# Side-chain replacements at a nanobody interface with a Dyadobacter response regulator

The target was a response regulator receiver domain-containing protein from Dyadobacter.

Target sequence: MKIPPFEVAIVDDNALVRHATRYMLSNNNINIAFEAENGQDCIEKMQQSSQKPDIIVLDMEMPIMTGFQAAVILKKNWPLTKIIAFSGRDDSESIRDILAAGADFFLSKHSEPAAFISLVRSASGLV

Starting nanobody, numbered sequentially along the chain: QVQLQESGGGLVQPGGSLRLSCAASGSTRPLFIMGWYRQAPGKQRELVAAIFIDGHANYADSVKGRFTISRDNAKNTVYLQMNSLKPEDTAVYYCTAFLTMFIDQYWGQGTQVTVSS

Computed backbone of the complex, before any changes:
Amino acid sequence: MKIPPFEVAIVDDNALVRHATRYMLSNNNINIAFEAENGQDCIEKMQQSSQKPDIIVLDMEMPIMTGFQAAVILKKNWPLTKIIAFSGRDDSESIRDILAAGADFFLSKHSEPAAFISLVRSASGLV
Amino acid sequence: QVQLQESGGGLVQPGGSLRLSCAASGSTRPLFIMGWYRQAPGKQRELVAAIFIDGHANYADSVKGRFTISRDNAKNTVYLQMNSLKPEDTAVYYCTAFLTMFIDQYWGQGTQVTVSS
Repeated sequence: MKIPPFEVAIVDDNALVRHATRYMLSNNNINIAFEAENGQDCIEKMQQSSQKPDIIVLDMEMPIMTGFQAAVILKKNWPLTKIIAFSGRDDSESIRDILAAGADFFLSKHSEPAAFISLVRSASGLV
Repeated sequence: QVQLQESGGGLVQPGGSLRLSCAASGSTRPLFIMGWYRQAPGKQRELVAAIFIDGHANYADSVKGRFTISRDNAKNTVYLQMNSLKPEDTAVYYCTAFLTMFIDQYWGQGTQVTVSS
């Protein structure tokens, strides 16, 4: 029996963070739909994609279009795609604002790699 | 907290080689990611190579086959062996490191590499 495939998009303006995230996902046999450098780039890739990612790992502190702005647009246009907000700001007020913008889950950038993978699998419905 | 000190830059002829080193201090454990960025005058800083704590390495397309990144986890030191150097490799090379995988990025002061006749 084949486990239903799920795909993750990586949205972060830091090239080394995108590389690290891709490495972690690939090493755990999680497919990557696309990578984007900012919120606008993410929106364009979503518009162009024939198959939408199941999960977007979305950096909240990006230039051009912030993760907050992107989350609003993503949730409005592609509500079935889950959003994991990925942020170095992990105080309770920031988390509340992030979730209010439309993120489905929050992950601190201070988290260990194992917590990152666990959340991605949880969000996909795979445990 | 974490401090990065580069060495090994200099002037070299096209086709030559240089080895950059970067020693980290202020951490009692190996850094999760270490790597090198470079910046030529008037250009954006670009990732050159990075190496994870487990030895997995990634390279920019422009340096693949010519540059090799390695690390000594006991010394918290990263190396960049640069072979077949071209004038286009001329830049300030910055050591960078992440204490954790996704945040707390640290930078060195930079070392000049000049490839010129």

All structures here were predicted, and the binding outcomes were computed from them rather than measured.

## CDR1, the tip of CDR3 and nearby positions

The first variant carried Ile33Lys + Thr100Pro. In the starting binder, Ile33 of CDR1 packed against the target's Leu16, while Thr100 of CDR3 only grazed the target's Lys109. The variant was predicted to bind far more weakly, and the starting design was kept. No reliable pose emerged. A charge beside a leucine may have been costly, or proline may have distorted the loop, but the two effects could not be separated.

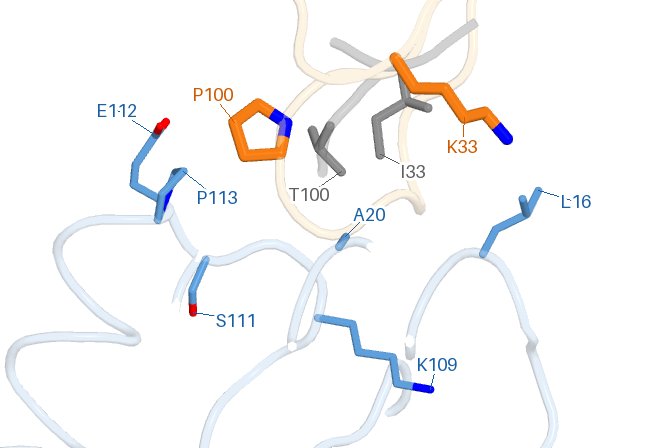
Ile33Lys + Thr100Pro near the target's Leu16 and Lys109, with old side chains in gray, new ones in orange and target residues in blue. The close-ups each come from a single predicted structure, whose polar contacts are dashed; a bond that most other predictions lack is treated as absent in the text.

Met101Pro + Phe102Trp changed adjacent CDR3 residues. Met101 had rested on the target's Ala20, Met24 and Pro113, and Phe102 on its Phe86, Lys109 and Phe116. This pair was predicted to bind more tightly and became the best design so far. Pro101 retained the contacts with Met24 and Pro113. Trp102 kept those of the phenylalanine, reached the target's Val17, Met24 and Pro113, and formed a hydrogen bond to its Thr21. The binder's Phe32 also settled against Met24. The larger indole probably filled this mostly hydrophobic pocket better while supplying a hydrogen-bond donor, and proline may have stiffened the loop, although neither replacement was tested alone.

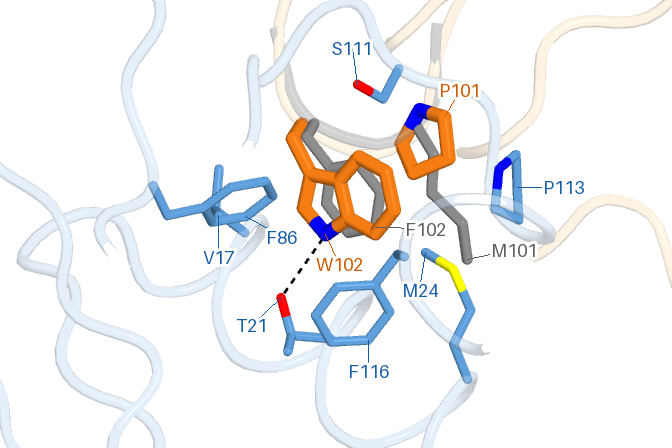
Met101Pro + Phe102Trp among the target's Val17, Thr21, Met24, Phe86, Pro113 and Phe116.

Pro101Arg then replaced the proline that lay against the target's Met24 and Pro113. Predicted binding was weaker, so Pro101 stayed. The arginine instead formed a salt bridge with the target's Glu112, packed on its His110 and hydrogen-bonded to that residue's backbone. The binder's Tyr37 and Trp102 gained hydrogen bonds to the target backbone, but Trp102 lost its bond to Thr21. The new polar contacts apparently did not compensate for the lost nonpolar packing and the disturbance to the tryptophan.

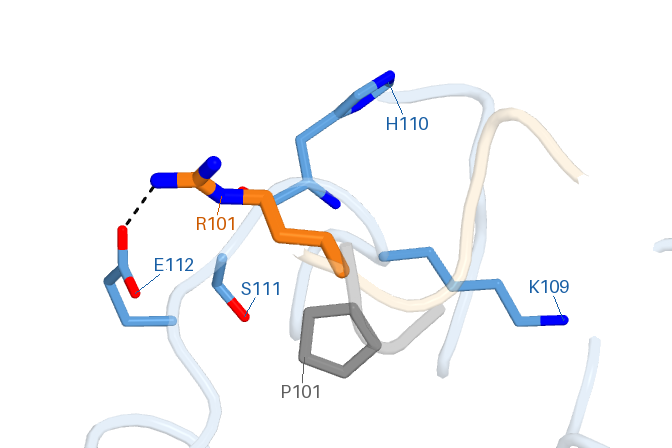
Pro101Arg beside the target's His110 and Glu112, with the old binder superimposed on the new pose.

The next variant combined Ile33His + Ile53Val. Ile33 touched the target's Leu16, whereas Ile53 in CDR2 had no consistent contact with the target. The variant was predicted to bind more tightly, and both replacements were carried forward. His33 still packed on Leu16, and Val53 remained without a steady partner. The contacts therefore did not explain the gain, which could not be assigned to either replacement.

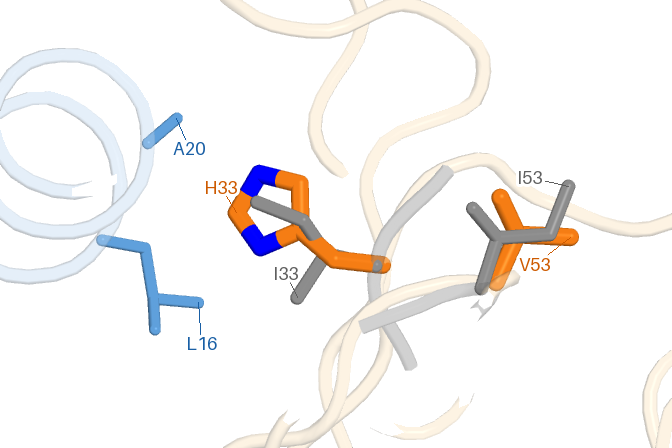
Ile33His + Ile53Val, shown with the target's Leu16 and Ala20.

## CDR2 and the helix opposite it, with neighbouring loop contacts

Asn58Asp altered a CDR2 residue that, in the best design so far, only brushed the target's His19 and Arg22. The variant was predicted to bind about as tightly as before and was not adopted. Asp58 packed on His19 and formed a salt bridge with Arg22, and the binder's His33 picked up the target's Ala20. An ion pair at the edge of an interface may yield little, because both charges already interact well with water.

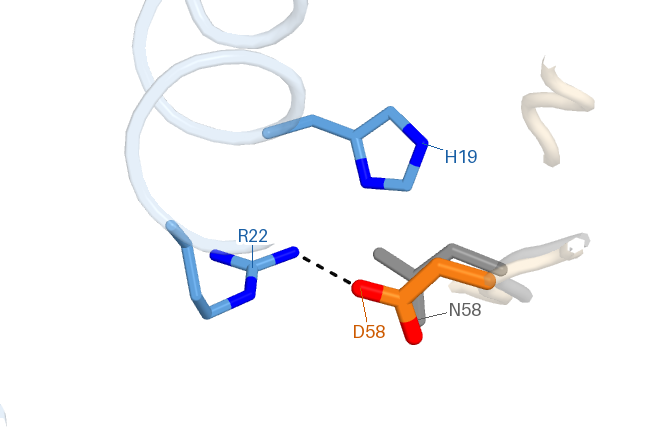
Asn58Asp next to the target's His19 and Arg22.

Trp102Leu removed the CDR3 indole that lay among the target's Val17, Met24, Phe86, Lys109, Pro113 and Phe116 and bonded to Thr21. Much weaker binding was predicted, and the tryptophan was retained. The complex could not be modelled with confidence. Leucine is hydrophobic, but it was probably too small for the pocket, and its side chain cannot donate a hydrogen bond.

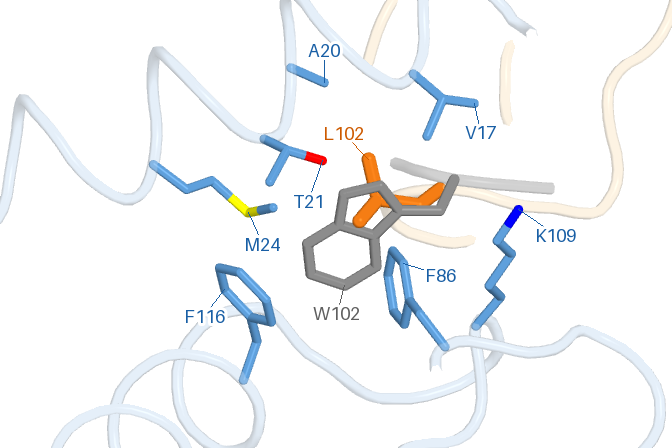
Trp102Leu with the target's Val17, Thr21, Met24, Phe86, Lys109 and Phe116.

In Phe32Ile + Phe52Tyr, the outgoing residues were Phe32 of CDR1, which touched the target's Met24, and Phe52 of CDR2, which lay on its Ala20 and Tyr23. Predicted binding was essentially unchanged, and both phenylalanines stayed. Ile32 made no lasting contact, while Tyr52 packed only on Tyr23. This suggested that the contact from position 32 was dispensable and that either aromatic ring could serve at 52, though opposing effects might have cancelled.

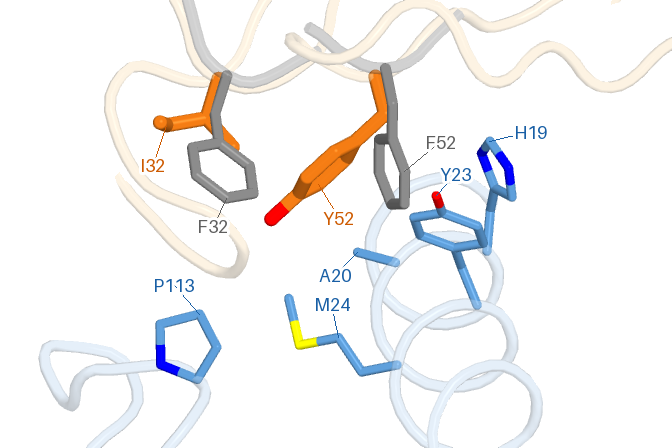
Phe32Ile + Phe52Tyr facing the target's Ala20, Tyr23 and Met24.

Phe52Ser put a small polar side chain in place of the ring covering the target's Ala20 and Tyr23. This variant was predicted to bind more weakly and was set aside. Ser52 still touched Tyr23, and the binder's His33 reached Ala20. However, the framework residues Tyr37 and Leu47 stopped packing on the target's Leu16, with Tyr37 bonding to its backbone instead, and the binder's Pro101 lost Met24. These scattered changes suggested that the ring had helped to seat the binder along the helix.

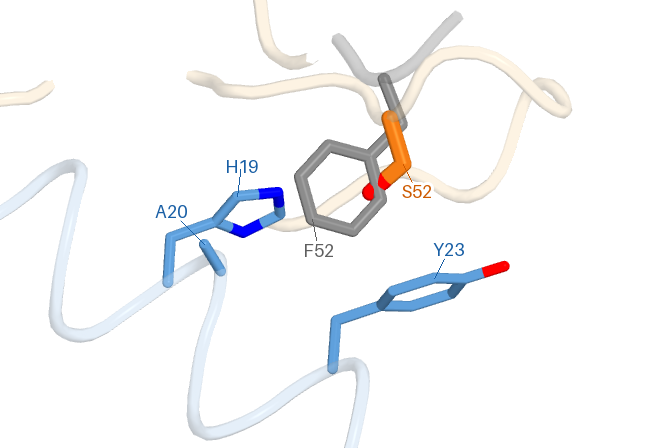
Phe52Ser opposite the target's His19, Ala20 and Tyr23.

Asp54Glu + Pro101Leu lengthened the CDR2 acid that hydrogen-bonded to the target's Tyr23 and exchanged the proline resting on its Met24 and Pro113. The prediction was for weaker binding, so neither replacement was kept. Glu54 barely reached Tyr23. Leu101 packed on Ala20, Met24 and Pro113, much as the original methionine had, but the binder's Trp102 lost contact with Met24. The missing hydrogen bond, crowding of the tryptophan by leucine, or both could have been responsible.

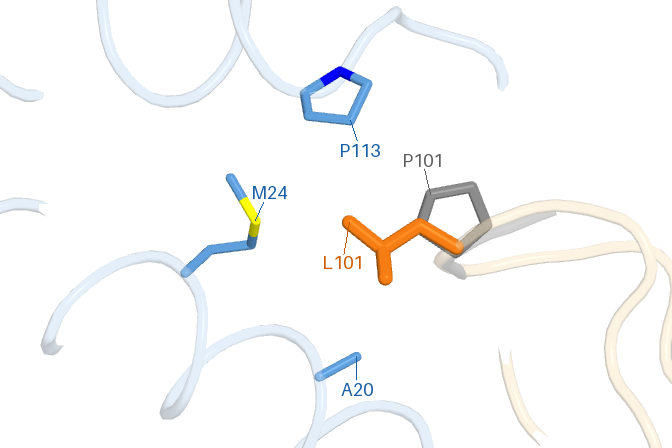
Pro101Leu against the target's Ala20, Met24 and Pro113.

## CDR3 and the surfaces around Leu16 and His110

Trp102Tyr placed a different aromatic residue where the indole had bonded to the target's Thr21 and packed from Val17 and Met24 across to Phe86 and Phe116. The variant was predicted to bind far more weakly, leaving the best design so far unchanged. Tyr102 touched Ala20, Phe86 and Lys109 but lost the remaining pocket contacts, including the Thr21 bond. The binder's His33 gained Ala20, while its Pro101 slipped off Met24. Aromatic character alone was evidently insufficient, and the pocket seemed to favor the breadth of the indole and the placement of its NH group.

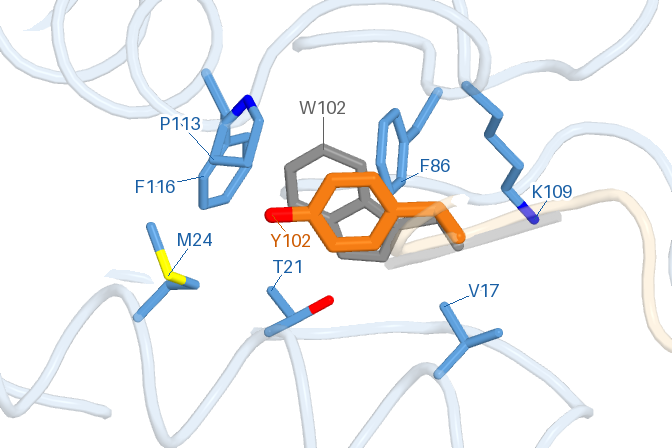
Trp102Tyr surrounded by the target's Val17, Thr21, Met24, Phe86, Lys109 and Phe116.

Phe98Asp introduced an acid at the CDR3 position that packed on the target's Leu16 and Val17. Predicted binding fell sharply, and the variant was discarded. It gave no dependable pose. A short, charged side chain would probably leave these aliphatic residues poorly covered and pay a heavy price for shedding water beside them.

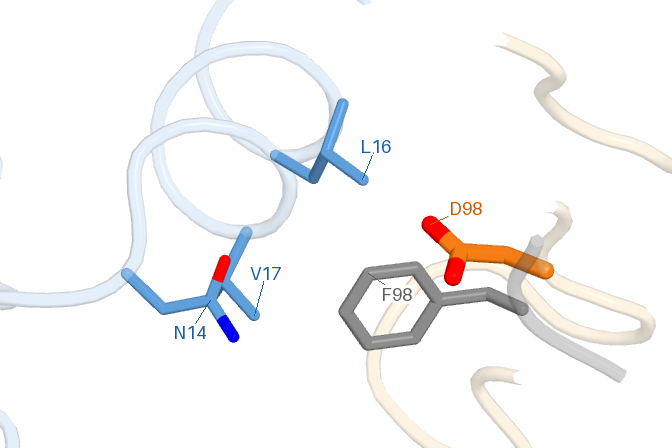
Phe98Asp near the target's Asn14, Leu16 and Val17.

Ile103His changed the CDR3 residue lying against the target's Lys109 and His110. It made no appreciable difference to predicted binding, and Ile103 was retained. His103 preserved both contacts and added a hydrogen bond to His110. This position appeared to accept either a nonpolar or a polar side chain, perhaps because the new bond merely replaced one to water.

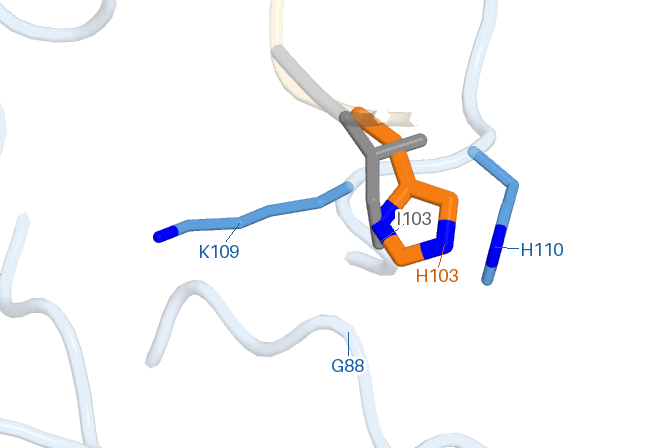
Ile103His alongside the target's Gly88, Lys109 and His110.

Ala50Leu + Gln105Tyr enlarged two binder residues. Ala50 of CDR2 had scarcely touched the target's Leu16, and Gln105 of CDR3 had hydrogen-bonded to its Asn14. Together they were predicted to weaken binding greatly, and both were dropped. Leu50 packed on Leu16 and His19, while Tyr105 only skimmed Asn14. The binder's Phe32 gained the target's Tyr23, but its Leu47 lost Leu16, Phe98 lost Val17 and Trp102 lost Pro113. Added bulk at 50 may have pushed the helix out of position, although the lost Asn14 bond could also have contributed.

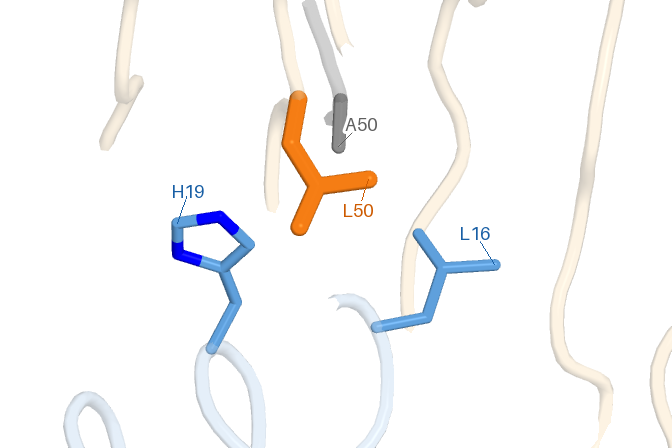
Ala50Leu beside the target's Leu16 and His19.

Thr100Arg replaced a CDR3 threonine that had no stable contact with the target. The variant was predicted to bind more tightly and took over as the best design so far. Arg100 packed against the target's His110, and the binder's Leu47 gained a contact with His19. The long side chain probably helped by reaching a loop that threonine could not. Unlike arginine at 101, it did so without displacing an established nonpolar contact.

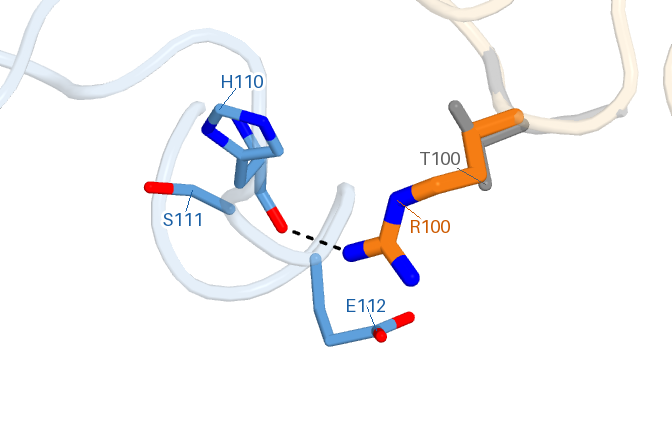
Thr100Arg near the target's His110, Ser111 and Glu112.

## Loop contacts from Leu16 to Met24

Phe52Asn + Asp54Leu changed two CDR2 residues. Phe52 now packed on the target's His19, Ala20 and Tyr23, and Asp54 both touched and hydrogen-bonded to Tyr23. This variant was predicted to bind much more weakly and was not carried forward. Its position on the target was uncertain. Losing the ring and the hydrogen-bond acceptor together probably left little to hold this part of the helix, consistent with the earlier result for serine at 52.

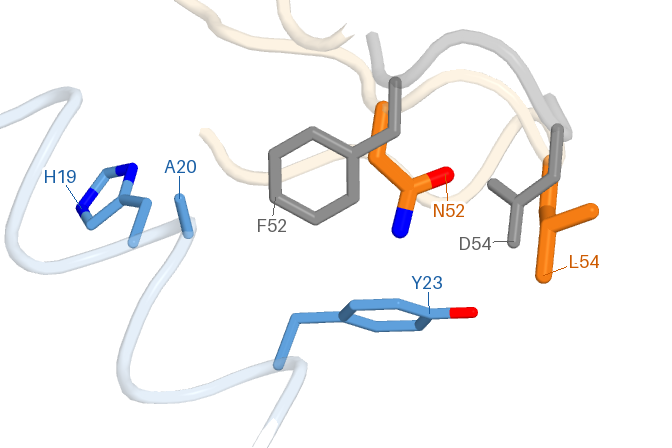
Phe52Asn + Asp54Leu across from the target's His19, Ala20 and Tyr23.

Phe98Met exchanged the CDR3 ring on the target's Leu16 and Val17 for a flexible thioether. Tighter binding was predicted, making this the best design so far. Met98 touched the same residues, so the contacts alone did not account for the improvement. Methionine may have fitted the branched side chains more closely while preserving the nonpolar character that aspartate had removed.

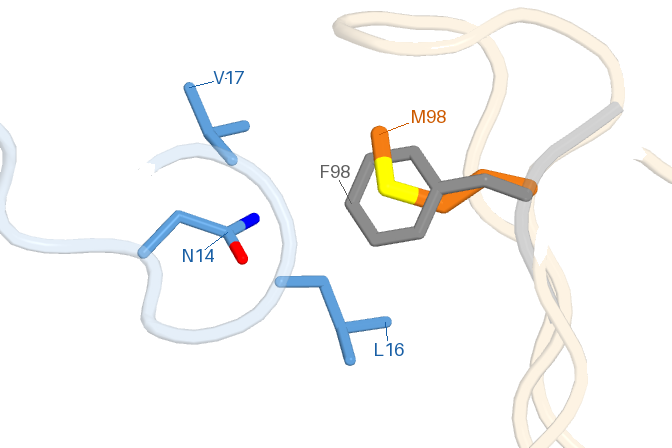
Phe98Met with the target's Asn14, Leu16 and Val17.

Asp54Leu + Pro101Ala removed the binder acid bonded to the target's Tyr23 and the proline packed on its Met24 and Pro113. The variant was predicted to bind more weakly, and both earlier residues were kept. Leu54 found no steady contact, and Ala101 only grazed Ala20, Met24 and Pro113. The binder's His33 also lost Ala20, and its Leu47 lost Leu16. Both sites seemed to have loosened, but their separate contributions were unresolved.

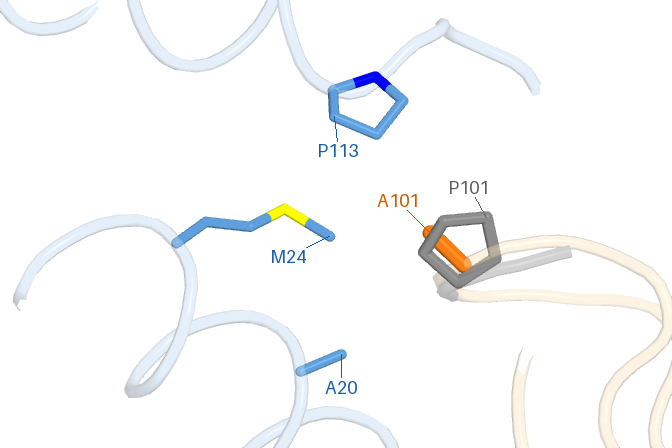
Pro101Ala facing the target's Ala20, Met24 and Pro113.

## The resulting interface

The best design overall carried Ile33His + Ile53Val + Phe98Met + Thr100Arg + Met101Pro + Phe102Trp. It was predicted to bind far more tightly than the starting nanobody, and its interface was modelled with confidence. In that model, the binder's Arg100 hydrogen-bonded to the backbone of the target's His110.

Final sequence: QVQLQESGGGLVQPGGSLRLSCAASGSTRPLFHMGWYRQAPGKQRELVAAIFVDGHANYADSVKGRFTISRDNAKNTVYLQMNSLKPEDTAVYYCTAMLRPWIDQYWGQGTQVTVSS

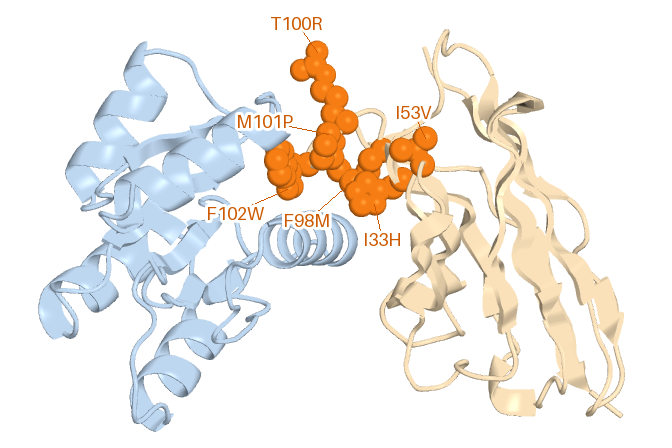
The whole final complex, with the target in pale blue, the binder in pale orange and the side chains that differ from the start as orange spheres.

## What the predictions favored

The clearest preference was for tryptophan at binder position 102, filling the target pocket lined by Val17, Met24, Phe86, Pro113 and Phe116 and bonding to Thr21. Beside it, the predictions favored proline at 101 against Met24 and Pro113, and arginine at 100 reaching His110. The target's Leu16 and Val17 called for a nonpolar side chain at 98, with methionine preferred to phenylalanine. The binder's His33, Tyr37 and Leu47 completed the packing around Leu16.

Farther along that helix, the predictions favored an aromatic ring at binder position 52 against the target's Tyr23. They also supported keeping Asp54 for its bond to Tyr23, Gln105 for its bond to Asn14 and a small residue at 50, although these were only changed in combination with other replacements.

The models argued against leucine or tyrosine at 102, an acid at 98, arginine at 101 and small polar residues at 52, and against pairing lysine at 33 with proline at 100. Extra polar contacts from 58 and 103 brought no predicted gain, and those from 101 came with a predicted loss. This target appeared to favor close nonpolar packing first, with polar contacts placed where they left that packing intact.